A binder at this site has to cover aromatic and aliphatic side chains that lie among lysines, arginines and acidic residues, without leaving buried charges unpaired. The target is WaaE, a lipopolysaccharide core biosynthesis glycosyltransferase from Gammaproteobacteria, and the binder is a 63-residue miniprotein that meets it with two helices.

Target sequence: MILALSVIIITKDAEKTIQSCLDSVKWADEIIIFDSGSQDSTLEYCRSYTQKIFLTDWPGFGVQKNRALNKAKGQWVLSIDADESLSDDLIEEIKQIIYHNPQERHDAFEIKRISFFAGKKVRYGDWRNDKVVRLFRRLPPIQFTSSMIHERLKGYRHLGRLKNPMLHKTMETMSHVLMKLEYYSSFGAQVAYQKRKKSTLFKAILHALWCFIRGYLLRLGFLDGREGFILAISNASGVFYRYIKLIYLYKTHHVR

Starting binder: LELLRSPGPIGFIARFILATIIVFPIYAAADRARVAANGESTEDNLTIYEADEWFLRALRDKR

In silico complex, binder last:
Amino acid sequence: MILALSVIIITKDAEKTIQSCLDSVKWADEIIIFDSGSQDSTLEYCRSYTQKIFLTDWPGFGVQKNRALNKAKGQWVLSIDADESLSDDLIEEIKQIIYHNPQERHDAFEIKRISFFAGKKVRYGDWRNDKVVRLFRRLPPIQFTSSMIHERLKGYRHLGRLKNPMLHKTMETMSHVLMKLEYYSSFGAQVAYQKRKKSTLFKAILHALWCFIRGYLLRLGFLDGREGFILAISNASGVFYRYIKLIYLYKTHHVR
Amino acid sequence: LELLRSPGPIGFIARFILATIIVFPIYAAADRARVAANGESTEDNLTIYEADEWFLRALRDKR
């Protein structure tokens, strides 16, 4: 039997969001999960929705998504992150394409994403106008780039655009905000250090100020109220510490 | 405009914001020219602007 839709999900330690994600896609013909070492309740939740759960190492986002794609049997594939969910209107829109439009000419679809910060939708600032290509035909040239991070879908020829958004639950608690700032400011500094990039206190201040001004003022982040301000400060702080951490990498790890 | 001339902390903040808005695009343009002179189009030679965007996308997108 030919399946119409395969949903692919890569996950690790997503117990807070994975159930909402899975509920929004439980109508699909198959759900394929690649888990890279969850130690929380993530896998317990996943087993209630599918038997196609694969436990793996972590090869980076692009390779992991391609591993999941290679298990898919549907004519269409939906890639969804463990902290995302489909809106009800998006579910119906996708069903119309998958099940009720045999003349569909597009081989991939771009979907708008509305992000949540501390439980509130954020519509302005740095996270505005967020679009991702997540629904595509299962055809040999269509696959993800092999990137460690910021993987992209490639190989499609006819990109369509869906009207209704998916929901992205990011940074649900202030502790999670701080953990992501710590992790990604360190990661970004290490990458810059390996590429021999240099930093100064002036650069750190300038980039952080620009980040805040652009997000909060120029991109109208203030229209998101308190959460818009907190997000703008958080992003600026992350930028600041990425440059600061780079300074101190040179001081503690002298380039030979 | 009246804020830019104010004495005290409000005027200072306004002038600092304006200076940043002027300086950063010039700085970013000079960096784009440096990257273009190197002839690279890979992820290994990002402008400072692209590197900041790369980082901010990670904060948004990744766990």

All structures and mutation effects here come from computational prediction rather than measurement.

The first candidate changes binder Phe24 to Tyr, Tyr27 to His and Trp54 to Arg, and is predicted to bind far worse than the start. Originally, Phe24 and Tyr27 in the first helix rest against target Leu206 and His207, while Trp54 in the second covers target Ile149, His150 and Phe187. The variant cannot be placed reliably, so its contacts are unknown and no one mutation can be blamed.

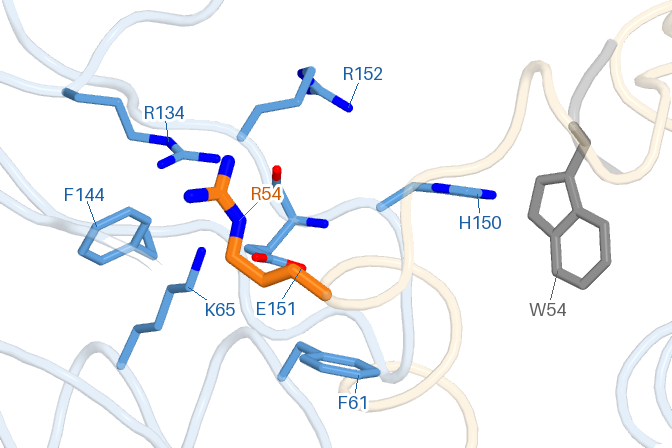
Trp54 to Arg, overlaid on the earlier pose near target His150 and Glu151, with the old side chain gray, the new one orange and target residues blue. Dashes in these pictures mark polar contacts in a single prediction; the description keeps to bonds found in a majority of the models.

Phe24 to Tyr alone is predicted to be neutral. The ring still lies against target Leu206 and Trp210, though no longer against His207. The added hydroxyl seems tolerated, which points to the other two mutations, or the combination, as the source of the previous loss.

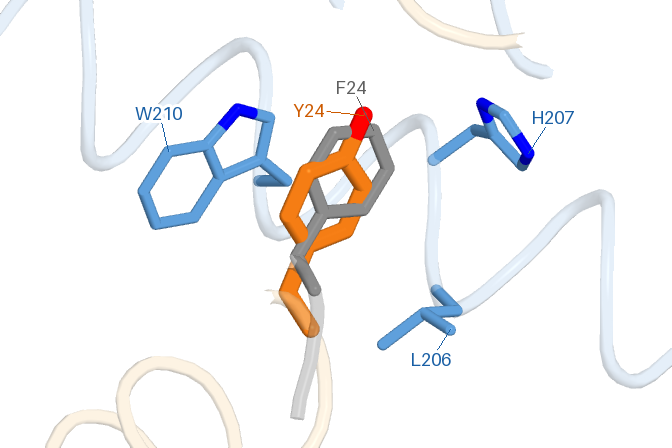
Phe24 to Tyr beside target Leu206, His207 and Trp210.

Combining Trp54 to Arg, Asp61 to Ser and Lys62 to Arg is predicted to destabilize the complex severely. In the starting design, binder Asp61 and Lys62 form salt bridges with target Arg113 and Glu151, respectively. Altering both along with the tryptophan may disturb too much of the binder's C-terminal end, but there is no trustworthy pose to confirm this.

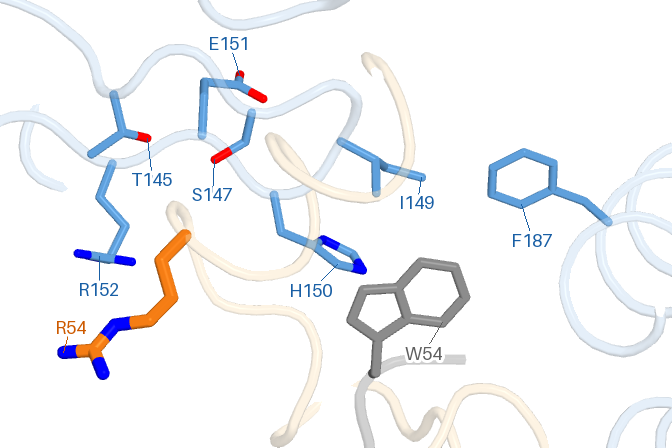
Trp54 to Arg, superimposed on the earlier pose near target Ile149, His150 and Phe187.

With Phe24 to Gln, the candidate is predicted to bind worse. Its placement is uncertain, but the comparison with tyrosine is useful: a flexible, polar amide probably cannot replace the broad face that either ring offers target Leu206 and Trp210.

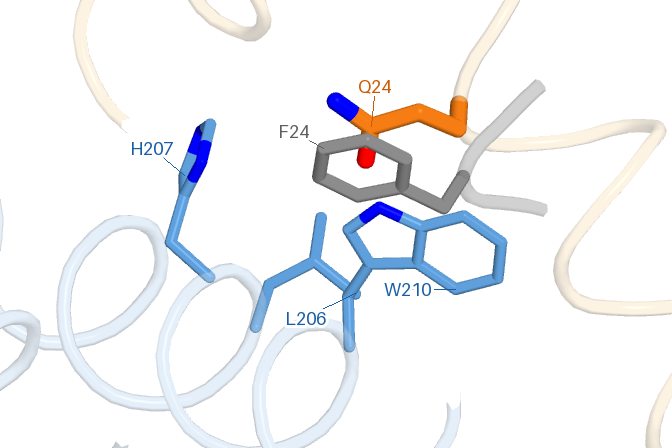
Phe24 to Gln with target Leu206, His207 and Trp210.

Next come Ile48 to Leu, Glu53 to Phe and Asp61 to Tyr, together predicted to be strongly deleterious. Before the change, Ile48 touches target His207, and the two acids pair with target Arg214 and Arg113. Aromatic rings cannot make those salt bridges, a plausible cost, although the model finds no dependable arrangement for this variant.

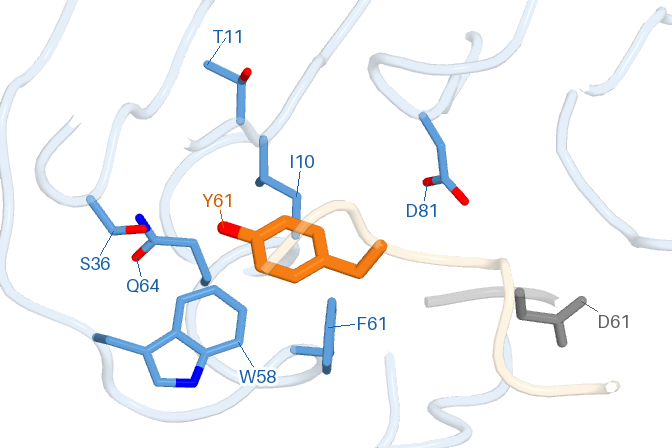
Asp61 to Tyr, overlaid on the earlier pose near target Trp58, Phe61 and Asp81.

Tyr49 to Asp, Asp61 to Ser and Lys62 to Pro are jointly predicted to stabilize the complex, making this the best design so far. Tyr49, in the second helix, only grazes target Trp210, Arg214 and Arg219, whereas aspartate forms a salt bridge with Arg214. Ser61 and Pro62 give up their predecessors' salt bridges and settle against target Phe61, with Ser61 also reaching target Tyr184. An extra acid beside the arginines is an attractive explanation, but its effect is not isolated. All three mutations carry forward.

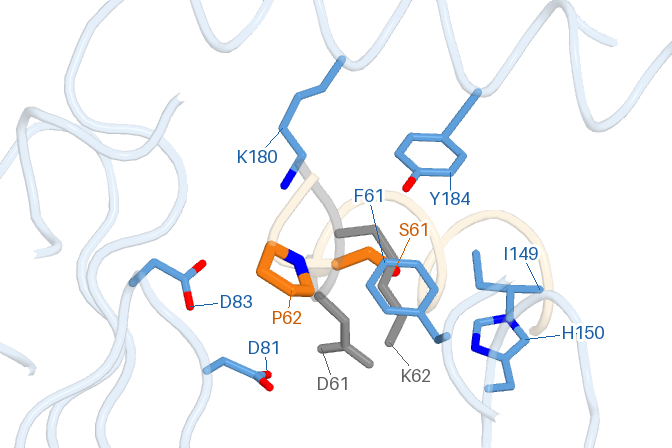
Lys62 to Pro and Asp61 to Ser among target Phe61, Asp81, Lys180 and Tyr184.

On that background, Phe55 to Ile is predicted to be deleterious. From the second helix, phenylalanine spans target Tyr184 and Ser185 on one side and Gly238, Val239 and Arg242 on the other. Isoleucine keeps only the latter group, and binder Leu59 also loses target Tyr184. Hydrophobicity alone seems insufficient where the side chain must reach across two surfaces.

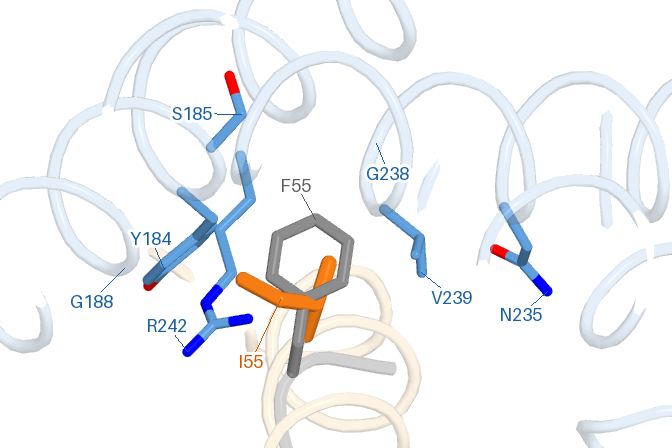
Phe55 to Ile with target Tyr184, Ser185, Val239 and Arg242.

A candidate carrying Ile17 to Thr, Glu53 to Asp and Leu56 to His is predicted to bind worse. Threonine loses most of the first-helix packing that isoleucine makes with target Ile213 and Leu217. Asp53 keeps the salt bridges to target Arg214 and Arg219 but sits near the like charge of target Asp126. His56 leaves target Cys211 for Asp126 and Trp127. Reduced nonpolar contact and charge repulsion could both contribute.

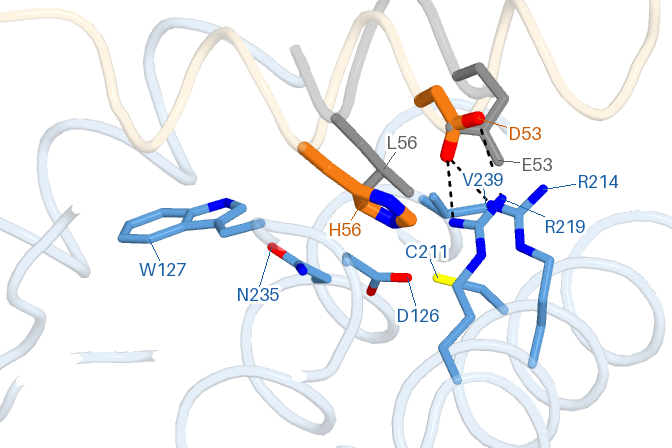
Leu56 to His and Glu53 to Asp near target Asp126, Cys211, Arg214 and Arg219.

Phe24 to Tyr, now made in the design containing Asp49, Ser61 and Pro62, is predicted to be beneficial and joins the best design so far. As before, tyrosine keeps target Leu206 and Trp210 and lets go of His207. Farther away, binder Trp54 gains target Val191, while a few other contacts disappear. The local contacts do not explain why a previously neutral mutation helps here, but the result shows that a prediction can depend on the surrounding sequence.

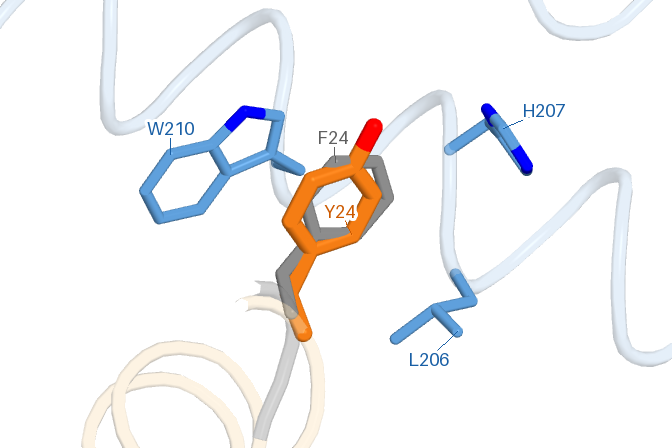
Phe24 to Tyr next to target Leu206, His207 and Trp210.

Changing Phe55 to Tyr, Leu56 to Ser and Ala58 to Leu is predicted to destabilize the complex greatly. Tyr55 shifts to target Phe187, Gly188 and Val191, keeping only Arg242 of the old partners. Ser56 loses target Cys211, and the bulkier Leu58 adds target Ile149 and His150. Binder Ile17 and Thr20 also come away from target Ile213, suggesting that repacking the second helix unsettles the first.

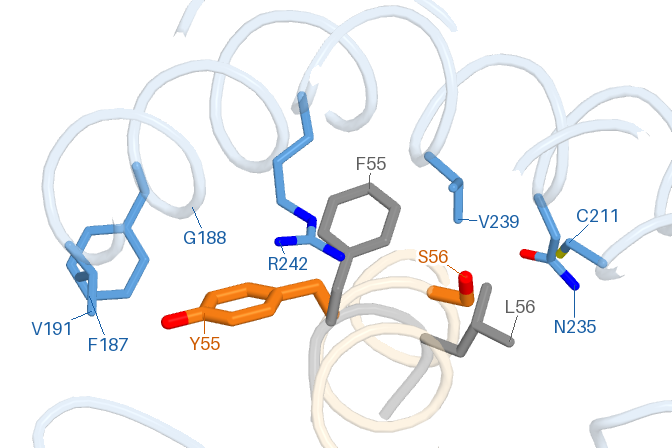
Phe55 to Tyr and Leu56 to Ser with target Phe187, Val191, Cys211 and Arg242.

For Trp54 to Leu, the prediction is neutral. Leucine retains the packing and backbone hydrogen bond with target His150 while giving up Ile149, Phe187 and Val191. Much of the large indole's contact therefore appears dispensable in this background. The best design so far keeps tryptophan.

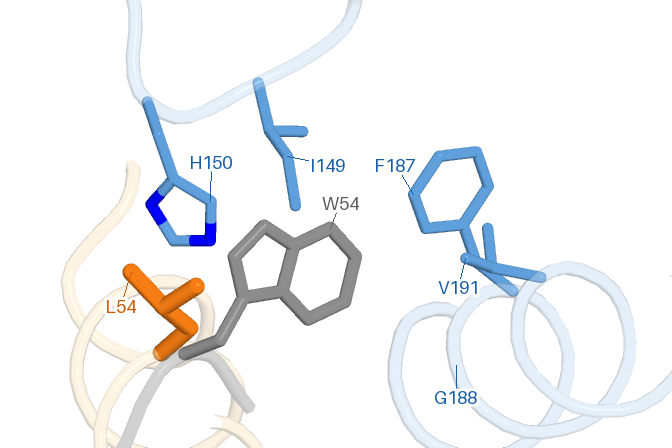
Trp54 to Leu beside target Ile149, His150, Phe187 and Val191.

Thr20 to Val, Trp54 to Arg and Ser61 to Asp together leave predicted binding about the same and are not retained. Valine, similar in shape to threonine, touches the same target Leu209, Trp210 and Ile213. Arg54 only brushes target His150, while Asp61 trades packing against target Phe61 and Tyr184 for a salt bridge with Arg113, close to the acids Asp81 and Asp83. Gains and losses may cancel, or each may be small.

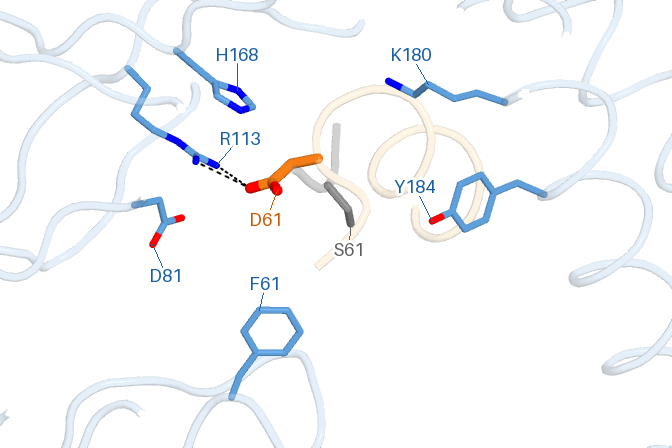
Ser61 to Asp among target Phe61, Asp81, Arg113 and His168.

Leu46 to Pro, in the loop between the binder's helices, is predicted to be neutral and is also left behind. Leucine has no consistent contact with the target, and proline merely skims target Lys195 and Lys197, so there is probably little interface to lose here.

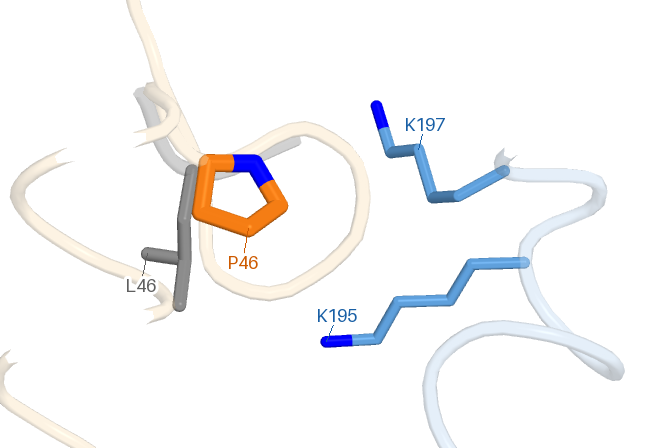
Leu46 to Pro near target Lys195 and Lys197.

With Pro25 to Gln, Ser61 to Asp and Pro62 to Lys, the candidate is predicted to bind better and becomes the best design so far. Asp61 and Lys62 restore the salt bridges to target Arg113 and Glu151, and the lysine also lies along target Phe61, Ile149 and Tyr184. Gln25 makes only glancing contact with target Trp210, but replacing a helical proline restores a backbone NH and may regularize the first helix. That would fit the new contacts of binder Ile17, Ile21 and Val23 with target Leu217, Trp210 and Leu206, respectively, though the three mutations cannot be credited separately.

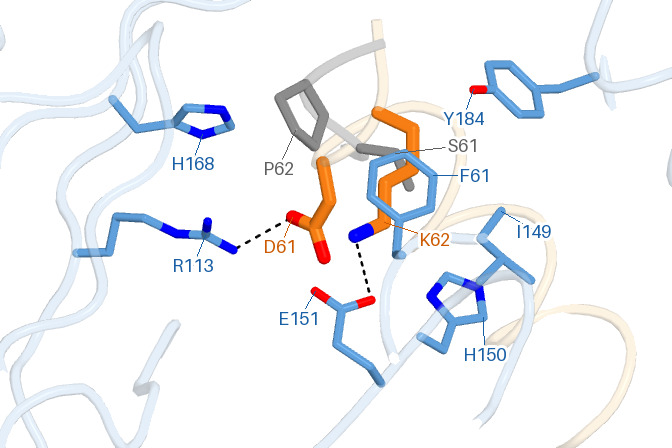
Pro62 to Lys and Ser61 to Asp with target Phe61, Arg113, Glu151 and Tyr184.

Arg60 to Gln is predicted to have little effect, so arginine stays. Near the end of the second helix, it forms a salt bridge with target Asp130 but lies close to target Arg113. Glutamine hydrogen-bonds to Asp130 instead and preserves contact with target Trp127 and Thr170. Removing an attraction and a repulsion together may roughly balance.

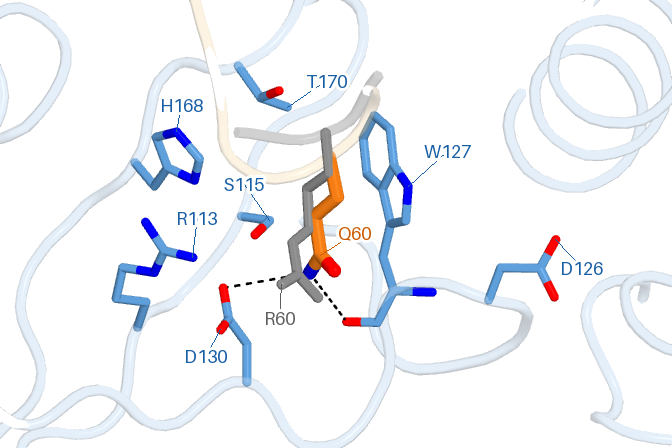
Arg60 to Gln among target Arg113, Trp127, Asp130 and Thr170.

The combination of Tyr27 to Gln, Glu53 to Trp and Lys62 to Leu is predicted to be highly deleterious. Gln27 keeps a hydrogen bond to target His207 but loses the ring's packing there and on Leu206. Trp53 touches target Asp126 in place of pairing with Arg214 and Arg219. Leu62 contacts only target Lys180, abandoning Glu151 and the lysine's nonpolar partners. Losing salt bridges and packing at once likely accounts for the large drop.

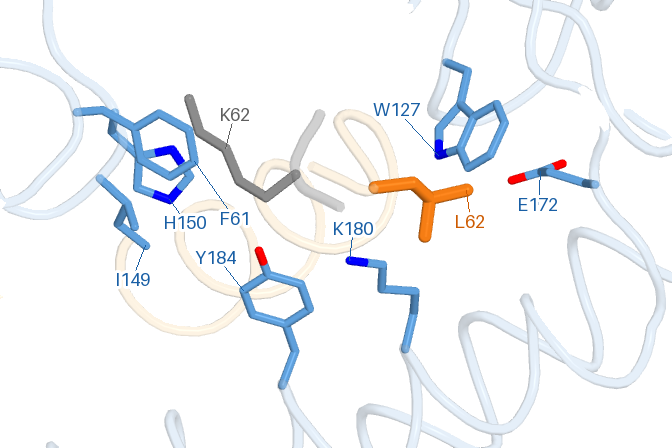
Lys62 to Leu near target Phe61, Ile149, Lys180 and Tyr184.

Gln25 to Pro, Glu43 to Asp and Trp54 to Arg give a candidate predicted to bind worse. In the loop, Asp43 preserves the backbone hydrogen bond to target Lys195. Proline returns to the first helix, binder Ile21 loses target Trp210, and Arg54 touches target His150 without reaching Ile149 or Phe187. Either the proline or the arginine could be responsible, bearing in mind that Arg54 is tolerated in one earlier combination.

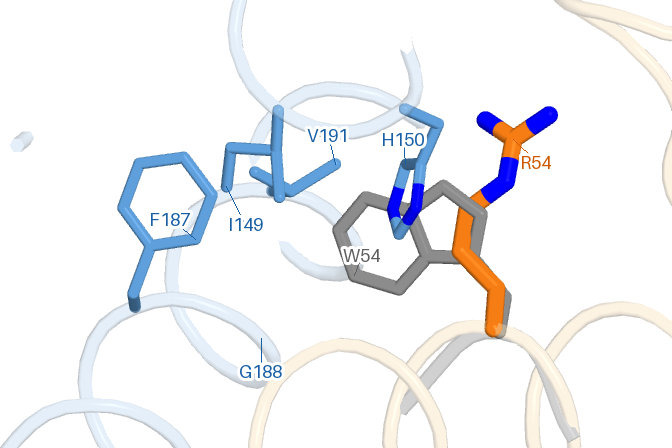
Trp54 to Arg beside target Ile149, His150 and Phe187.

The best design overall is the one that introduces Gln25 and restores Asp61 and Lys62. Its net changes are Phe24 to Tyr, Pro25 to Gln and Tyr49 to Asp, and it is predicted to bind far better than the start, with a confidently modelled interface.

Final binder: LELLRSPGPIGFIARFILATIIVYQIYAAADRARVAANGESTEDNLTIDEADEWFLRALRDKR

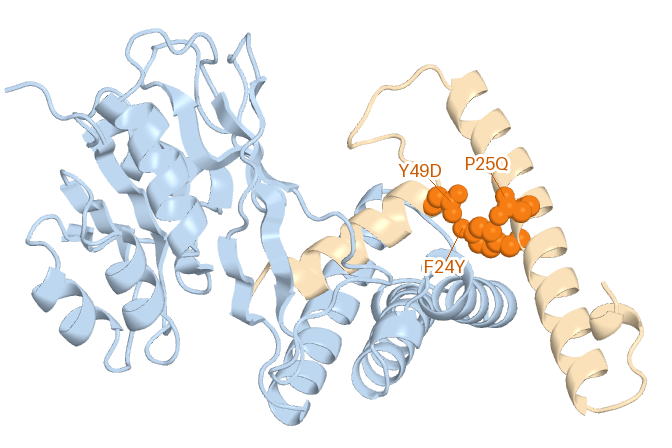
The whole final complex, with the target pale blue, the binder pale orange and the side chains that differ from the start as orange spheres.

Against this target, the predictions favor a first helix that lays nonpolar side chains, including Ile17 and Ile21, along target Trp210, Ile213 and Leu217, with aromatic rings at binder positions 24 and 27 over target Leu206. In the second helix they favor phenylalanine at 55, reaching from target Tyr184 to Val239, with leucines at 56 and 59 alongside. Single mutations support the rings at 24 and 55, while the other preferences rest on combined changes or contacts alone.

Around that core, the favored design matches charges: binder Asp52 with target Arg242, Glu53 with Arg214 and Arg219, Asp61 with Arg113, and Lys62 with Glu151. An acid at 49 accompanies an improvement, although its salt bridge is absent from the final model. Binder positions 46, 54 and 60 each accept the single substitution tried. The predictions argue against glutamine at 24 and isoleucine at 55 and, more tentatively, against aromatics at 53, polar residues at 56, arginine at 54 and proline at 25.